User: The target is the dipteran protein AAEL008649-PA, possibly just one domain of it: MCFEYIHDVEFAADLNVIWNETLPTLETLKAEGILKHIGVSTYPMNVLKAVLSGAPGRFDTVLCYCRNTLIDDLLKEYLPFFKTNNVAVVCASGHGMGLLTNAEPQPWHPAHYQTKQICREAAEYCKLHGVELGKLAMYHFIQLVGPSTFLCGMQSKALVNINLEAFFDGLTPKELDVLNYLSKCTHTSSSL

The starting design is a 64-residue minibinder: MYEGENFRVYQLDDGRIAIYVPRDPDADLDDPLRVLIIDKSDGEFSPEEVEEIARFVADFLKGR

Modelled complex:
């Protein structure tokens, strides 16, 4: 076991439990060689920053999910903070848990109705032009400078190939044109 | 573990696949140029799936 992440920290009643109870326990395992790295993961970026600020030098990494996508780019604003604190960034969920592909997301997806509608319209535009929205989302996801690692889920070999093309080869001119159009028409930052 | 001139593919202890692009052929994997981790949406990759994905990646990069 190389990594251990403290999850769901936004549900803690008091961050002192994390700093004074959970973290020391993980640090003992790290000192014993059972763990190499200690991390923290939560969706609200301000909570993530608060946890790190209360324990300077004690976290090795953060896992940030769904905050670096075609429709949410808040992670970029926090990268200077992570760099200053010597915390490695793992960036996850560039497809927004299925929102940003040509396939329909599961009906139970937690996103707001308006967000689902924007993503549906983007997928329809991509289909019309013979483009896979998921490839555009992957390309956008991996363009961010600062993260040490990009984490993505893949359901099929076809999706693996598409994502590998984005990761290693980038986009075709047609794909770039579609991406640029979508960025101008559908980009919304609800956190601003 | 699969290795090419400019990439390495591993299966992690938890069954996920990691693709590393090292900074140079002798670079430590602790400081890669780029890392992509592939996580199966519904579970873990079987050993057969890992080999198939790694071969697919190797073949993909061979033509690049």
């Amino acid at each position: 076991m190389c990594f251990e992440y403290i999850h769901d920290v936004e549900f803690a009643a008091d961050l002192n439990v994390i700093w004074n109870e959970t973290l020391p326990t993980l640090e003992t395992l790290k000192a014993e060689g059972i763990l190499k790295h200690i991390g923290v993961s939560t969706y609200p970026m301000n909570v993530l920053k608060a946890v790190l600020s209360g324990a300077p030098g004690r976290f090795d990494t953060v896992l940030c999910y769904c905050r670096n996508t075609l429709i949410d780019d808040l992670l970029k604003e926090y990268l200077p903070f992570f760099k200053t604190n010597n915390v490695a960034v793992v960036c996850a969920s560039g497809h927004g848990m299925g929102l940003l592909t040509n396939a329909e997301p599961q009906p139970w997806h937690p996103a707001h109705y308006q967000t689902k509608q924007i993503c549906r319209e983007a997928a329809e535009y991509c289909k019309l032009h013979g483009v896979e929205l998921g490839k555009l989302a992957m390309y956008h996801f991996i363009q961010l400078v600062g993260p040490s690692t990009f984490l993505c889920g893949m359901q099929s070999k076809a999706l693996v190939n598409i994502n590998l093309e984005a990761f290693f080869d980038g986009l075709t001119p047609k794909e770039l044109d579609v991406l640029n159009y979508l960025s101008k028409c559908t980009h919304t930052s609800s956190s601003l | 573990m699969y290795e090419g001139e400019n990439f390495r593919v591993y299966q992690l202890d938890d069954g996920r696949i990691a693709i590393y692009v090292p900074r140079d052929p002798d670079a430590d994997l602790d400081d890669p140029l780029r890392v992509l981790i592939i996580d199966k949406s519904d579970g873990e990759f079987s050993p057969e799936e890992v080999e198939e994905i790694a071969r697919f990646v190797a073949d993909f990069l061979k033509g690049r």

Where do they meet?

Model: Binder strand 4 pairs backbone to backbone with the target strand around Phe150 and Cys152. Beside it, the binder's helix lies against the target helix running through Lys157, Leu164 and Phe168. The structures and binding outcomes here are all computed, with no experiment behind them.

User: Does Asp13→Trp/Val35→Trp/Asp39→Met/Ile53→Phe impair binding?

Model: No, predicted binding is left intact, and the working design is unchanged. The pose shifts. On strand 4, Met39 trades Asp39's backbone hydrogen bonds for packing against target Cys152, Met154 and Leu164, while Trp35 bonds to target Thr149 instead of Phe150. Helix residue Phe53 reaches target Lys157, and loop residue Trp13 has no lasting contact. New packing may offset the lost strand pairing.

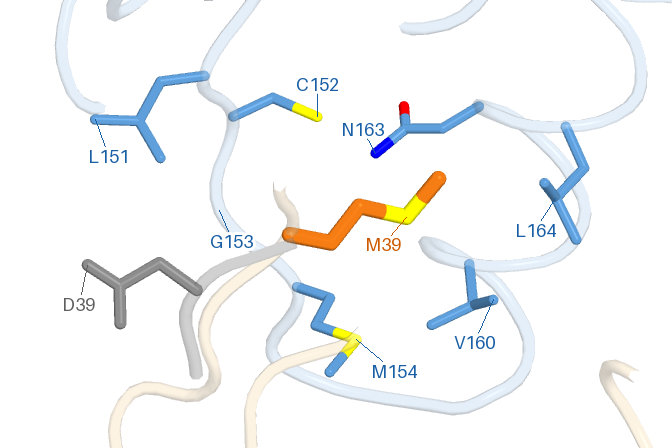
Asp39→Met near target Cys152, Met154 and Leu164, with the old side chain gray, the new one orange and target residues blue. These views use one predicted model apiece and draw its polar contacts as dashes; the discussion ignores those that don't recur across predictions.

User: Is Ile38→Val/Asp39→Tyr/Leu61→Gln likely to gain or lose affinity?

Model: Neither; predicted affinity holds, and the candidate is set aside. Val38 still rests on target Met154. Tyr39 keeps the backbone bonds, which need no particular side chain, and adds packing on target Leu151 to Gly153. On the helix, polar Gln61 only grazes target Phe168, where leucine packs, perhaps cancelling that gain.

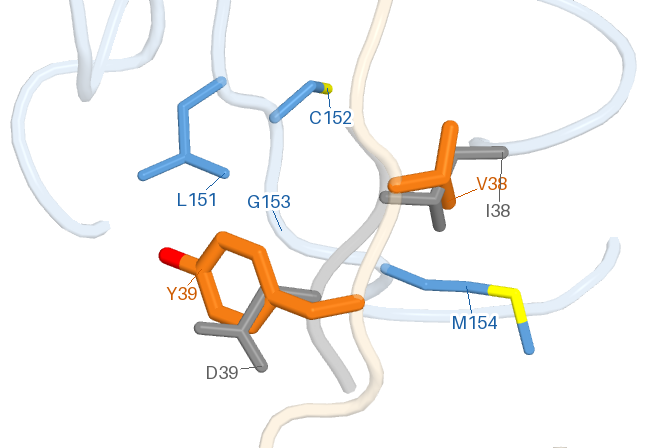
Asp39→Tyr and Ile38→Val beside target Leu151 to Met154.

User: How would Ser41→Gly/Glu44→Ala/Glu52→Asp change the interaction?

Model: It is predicted to strengthen it, and this becomes the working design. Helix residue Asp52 keeps the salt bridge to target Lys157 but loses glutamate's packing there. In the loop, Gly41 gives up serine's contact with target Gln155, and position 44 stays clear of the target. Binder Arg34 gains a hydrogen bond to the backbone of target Ile142, but no single replacement can take the credit.

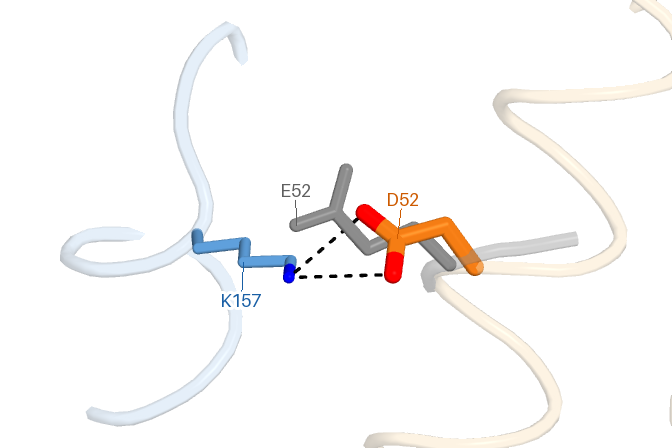
Glu52→Asp beside target Lys157.

User: Would you expect Val21→Asn/Arg34→Gln/Leu36→Gln to destabilise the complex?

Model: Yes, it is likely destabilised, with no reliable pose, so the candidate is dropped. In the working design, Leu36 sits against target Met138, Phe150 and Phe167, Arg34 lies on Ile142 and Phe167, and Val21, on strand 3, skims Phe167. Polar amides probably suit this hydrophobic patch poorly.

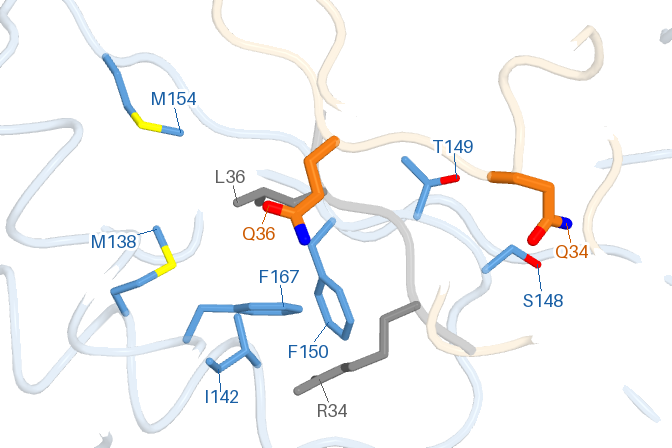
Leu36→Gln and Arg34→Gln near target Met138, Ile142, Phe150 and Phe167.

User: Does Val21→Met/Asp39→Trp/Phe60→Met impair binding?

Model: Yes, predicted binding is impaired, and these are not kept. The model cannot place this binder with confidence. Phe60 normally spreads across target Leu164, Glu165, Phe168 and Asp169, so losing its ring may matter, but the larger side chains at 21 and 39 could also contribute.

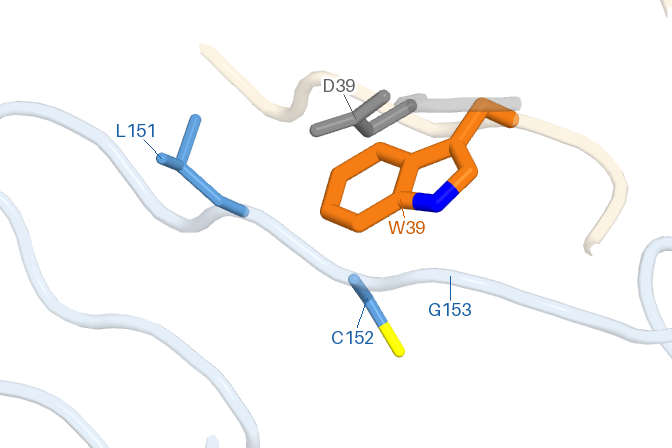
Asp39→Trp beside target Leu151, Cys152 and Gly153.

User: Assess whether Phe45→Met/Phe56→Val/Phe60→Tyr/Leu61→Tyr gains or loses affinity.

Model: It is predicted to lose affinity and is discarded, with no dependable pose. Loop residue Phe45 only brushes target Met154, but Phe56, Phe60 and Leu61 cover the target helix from Val160 to Phe168. Shrinking one while enlarging the others plausibly spoils the fit between helices.

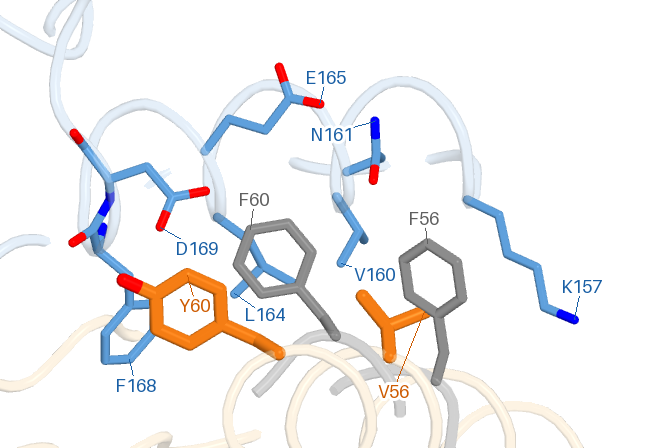
Phe60→Tyr and Phe56→Val, overlaid on the earlier pose, near target Val160, Leu164 and Phe168.

User: How would Glu3→Asp/Asp24→Ser/Ile37→Asn/Pro47→Asp change the interaction?

Model: It would weaken it, by prediction, leaving the pose uncertain and the working design unchanged. Of these positions, only 37 steadily touches the target, packing on Thr149 and Leu151 and pairing with Phe150 and Cys152. Asparagine is polar and favors strands less than isoleucine, making it the main suspect, though the others could affect folding.

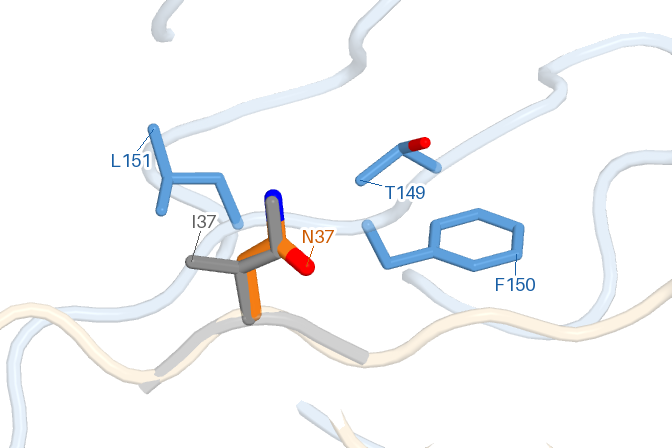
Ile37→Asn beside target Thr149, Phe150 and Leu151.

User: Would you expect Arg34→Asn/Phe45→Ile/Phe56→Arg/Phe60→Tyr to destabilise the complex?

Model: Yes, the model expects a less stable complex and settles on no pose, so none is retained. Asn34 probably cannot cover target Ile142 and Phe167 as arginine's long chain does. Arg56 would bring positive charge near target Lys157, where phenylalanine packs on Val160 and Leu164. Tyr60 appears in another weakened candidate, but never alone.

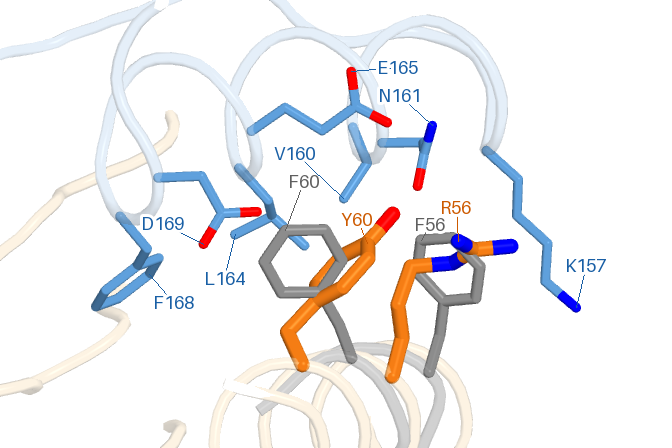
Phe60→Tyr and Phe56→Arg, overlaid on the earlier pose, near target Lys157, Val160, Leu164 and Phe168.

User: Does Val21→Met/Arg34→Ile/Ile37→Val/Phe60→Ile impair binding?

Model: No, modelled binding stays about level in a shifted pose, and the working design stands. Met21 now packs on target Leu164 and Phe167, and Ile34 on Ile142, Phe150 and Phe167, a patch that binder Leu36 leaves. Val37 pairs further along the target strand, with Cys152 and Met154, while Ile60 touches target Asn161 and Leu164. Keeping these side chains hydrophobic seems to permit another fit.

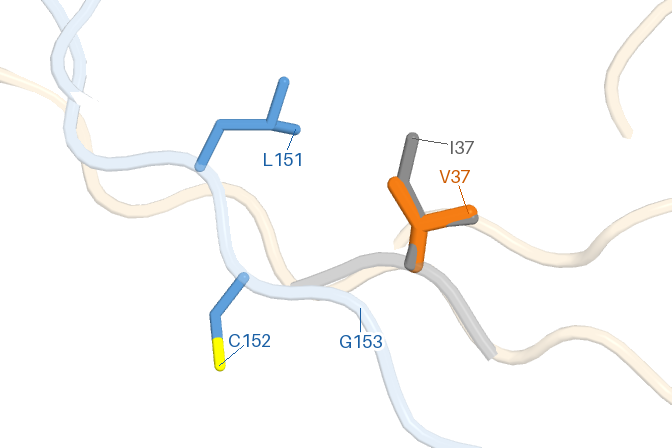
Ile37→Val near target Leu151, Cys152 and Gly153, with the old binder overlaid on the new pose.

User: Is Leu36→Arg/Ile37→Ala/Lys40→Tyr/Arg64→Asn likely to gain or lose affinity?

Model: It is predicted to lose a great deal, has no trustworthy pose, and is dropped. Arg36 would push a charge among target Met138, Phe150 and Phe167, and Ala37 offers Thr149 and Leu151 little surface. Asn64 cannot form the salt bridge to target Asp169, while Lys40 has only a glancing contact to lose. The strand replacements are the likeliest cause.

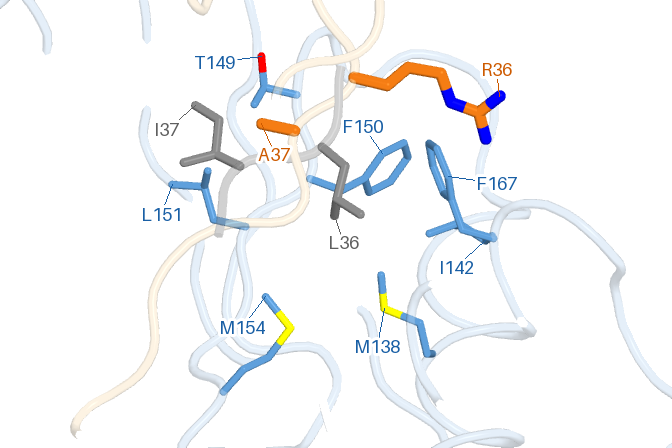
Leu36→Arg and Ile37→Ala near target Met138, Phe150, Leu151 and Phe167.

User: How would Leu12→Phe change the interaction?

Model: It would greatly strengthen the predicted interaction, and it enters the working design. Yet neither side chain, on strand 2, steadily touches the target. Elsewhere, binder Ile19 gains packing on target Leu164, and binder Lys40 and Phe45 on Gln155, while Arg34's hydrogen bond and Arg64's salt bridge disappear. The ring may adjust the binder's own packing, but the contacts don't explain so large a gain.

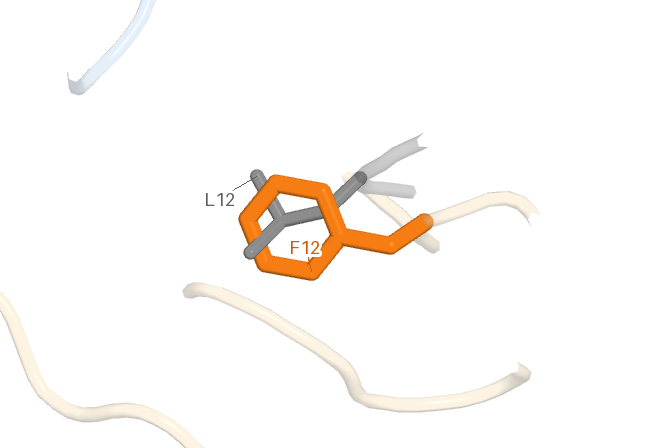
Leu12→Phe, with no target residue close enough to draw.

User: Would you expect Leu61→Ile to destabilise the complex?

Model: No, predicted stability stays about the same, so leucine stays for now. Both side chains pack on target Phe168, which seems to accept either hydrophobic shape.

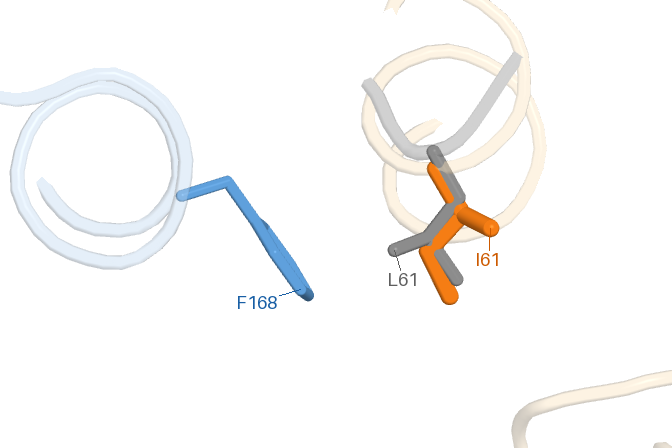
Leu61→Ile beside target Phe168.

User: Does Tyr10→Glu impair binding?

Model: No, binding is expected to hold, and the replacement is not adopted. This strand 2 position makes no lasting target contact with either residue, which probably explains the indifference to charge.

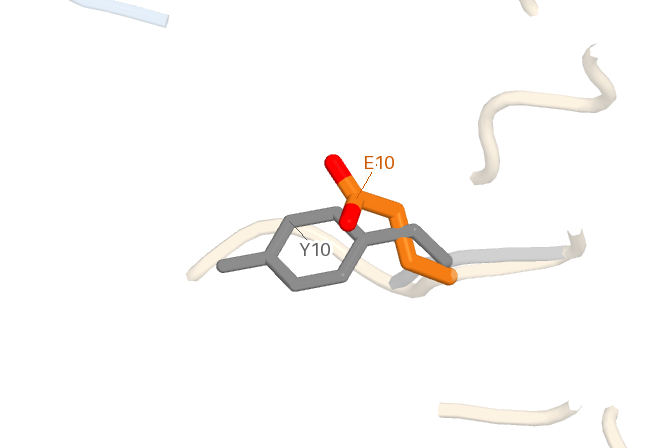
Tyr10→Glu, with no target residue within drawing range.

User: Assess whether Gly4→Ser/Phe7→Trp/Ala27→Gly/Leu61→Ile gains or loses affinity.

Model: It is predicted to gain affinity and becomes the working design. Ile61 packs on target Phe168 as leucine does, and the others, in strands 1 and 2 and a loop, stay off the target. Binder Phe56 and Val57 pick up target Val160 and Leu164, and Arg64 regains its salt bridge, though some strand contacts fade. Since Ile61 alone changes little, the distant replacements probably contribute indirectly.

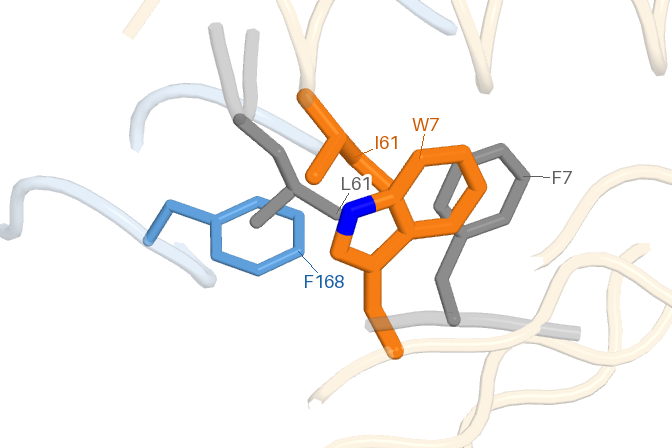
Leu61→Ile and Phe7→Trp with target Phe168, the old binder overlaid on the new pose.

User: How would Gly63→Ala change the interaction?

Model: It likely wouldn't change predicted binding, so glycine remains. Neither residue, near the end of the helix, engages the target, although neighboring Arg64 adds packing on target Asp169.

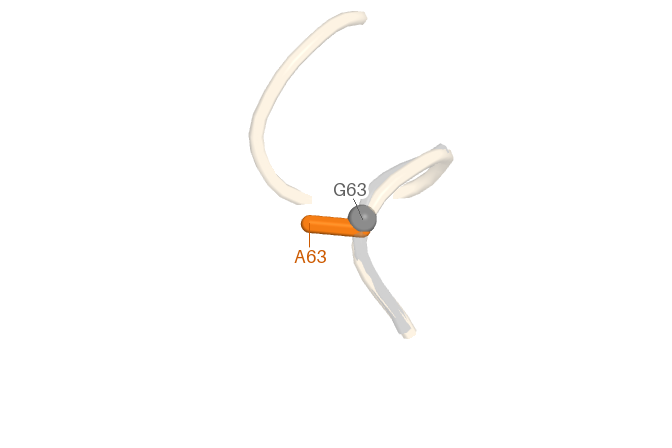
Gly63→Ala, with no target residue near enough to show.

User: Would you expect Asp52→Trp/Phe56→Gln/Arg64→Ile to destabilise the complex?

Model: No, modelled stability is about the same, and the working design carries on. Asp52 and Arg64 lose their salt bridges to target Lys157 and Asp169, and Ile64 has no steady contact. Gln56 only skims the target helix, but Trp52 packs on its Lys157 and Val160, possibly standing in for Phe56's ring.

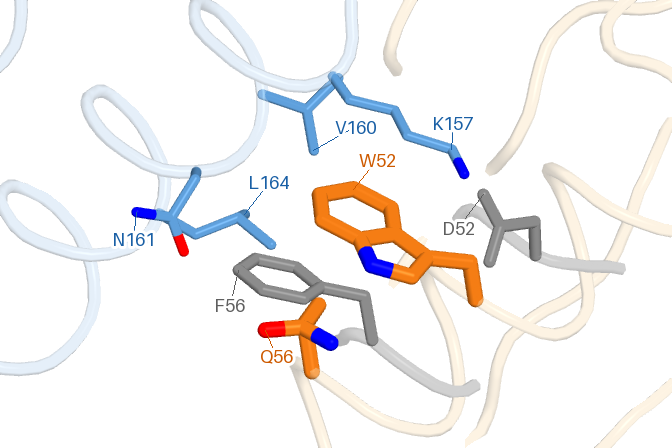
Phe56→Gln and Asp52→Trp near target Lys157, Val160 and Asn161, with the old binder overlaid on the new pose.

User: Does Arg23→Lys/Ile37→Thr/Ile38→Val impair binding?

Model: No, predicted binding is preserved, but these are not carried forward. Thr37 keeps the strand pairing and packing on target Leu151, and adds hydrogen bonding to Thr149. Like isoleucine and valine, it branches near the backbone, which may be why it fits. Val38 still touches target Met154, and loop residue Lys23 loses only a faint contact with target Pro147.

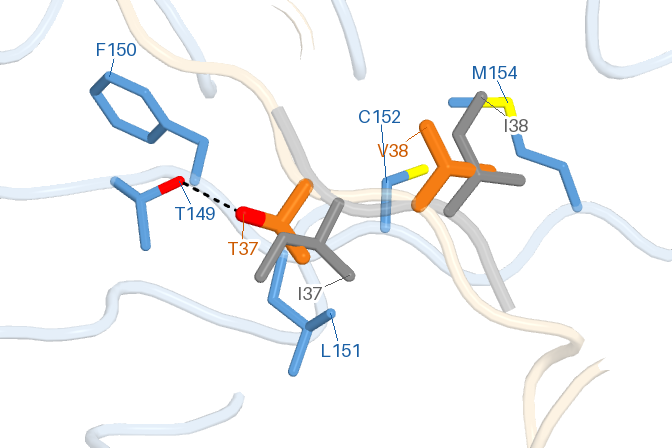
Ile37→Thr and Ile38→Val beside target Thr149, Leu151 and Met154.

User: Is Ile19→Val/Leu36→Met/Asp39→Glu/Arg64→Glu likely to gain or lose affinity?

Model: The prediction is a loss, so it is left behind. Met36 touches target Cys152 and Phe167 but loses leucine's hold on Met138 and Phe150. Glu64 turns the salt bridge with target Asp169 into a meeting of like charges. Either could cost affinity. Glu39 keeps its backbone bonds, and Val19, on strand 3, remains marginal.

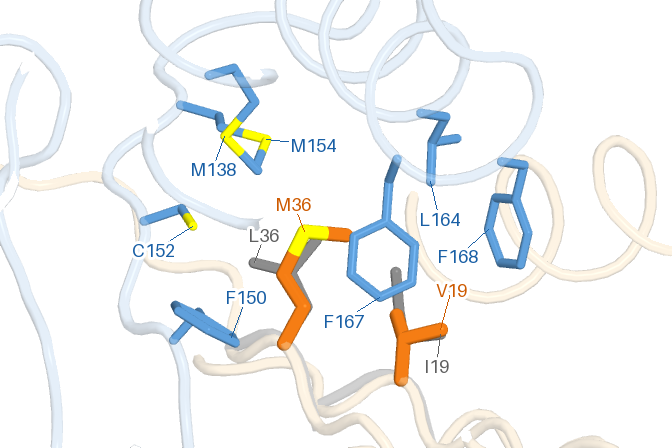
Leu36→Met and Ile19→Val near target Met138, Phe150, Phe167 and Phe168.

User: Which design comes out best, and what does this target want?

Model: The best carries Gly4→Ser/Phe7→Trp/Leu12→Phe/Ala27→Gly/Ser41→Gly/Glu44→Ala/Glu52→Asp/Leu61→Ile. It is predicted to bind far better than the start, with a confidently modelled interface: MYESENWRVYQFDDGRIAIYVPRDPDGDLDDPLRVLIIDKGDGAFSPEEVEDIARFVADFIKGR

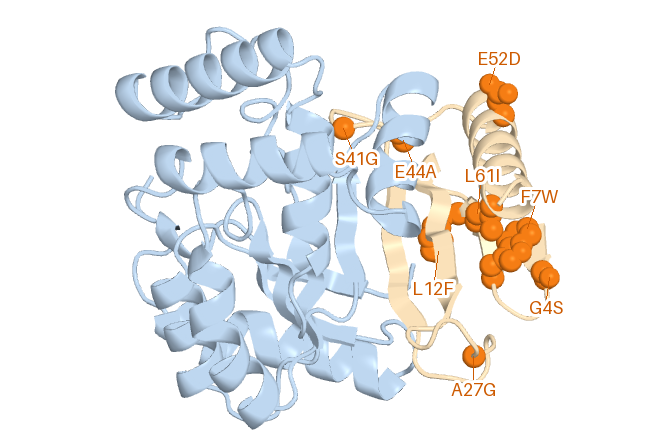
The final complex, with the target pale blue, the binder pale orange and side chains that differ from the start as orange spheres.

The predictions favor a binder strand whose positions 35, 37 and 39 pair with the target backbone from Phe150 to Met154. Position 37 suits isoleucine, valine or threonine, while 39 accepts more variety. Leucine is favored at 36, against target Met138, Phe150 and Phe167, with arginine or isoleucine at 34.

On the binder helix, they favor hydrophobic cover of target Val160, Leu164 and Phe168, supplied by Phe56, Val57, Phe60 and leucine or isoleucine at 61. Asp52 and Arg64 complement target Lys157 and Asp169, though those salt bridges appear replaceable. Away from the interface, phenylalanine at 12 gives the clearest predicted gain.

They disfavor polar or charged residues at 36, amides at 34, asparagine or alanine at 37, tyrosine at 60, and negative charge facing target Asp169. Each of those warnings is an inference from replacements made in combination.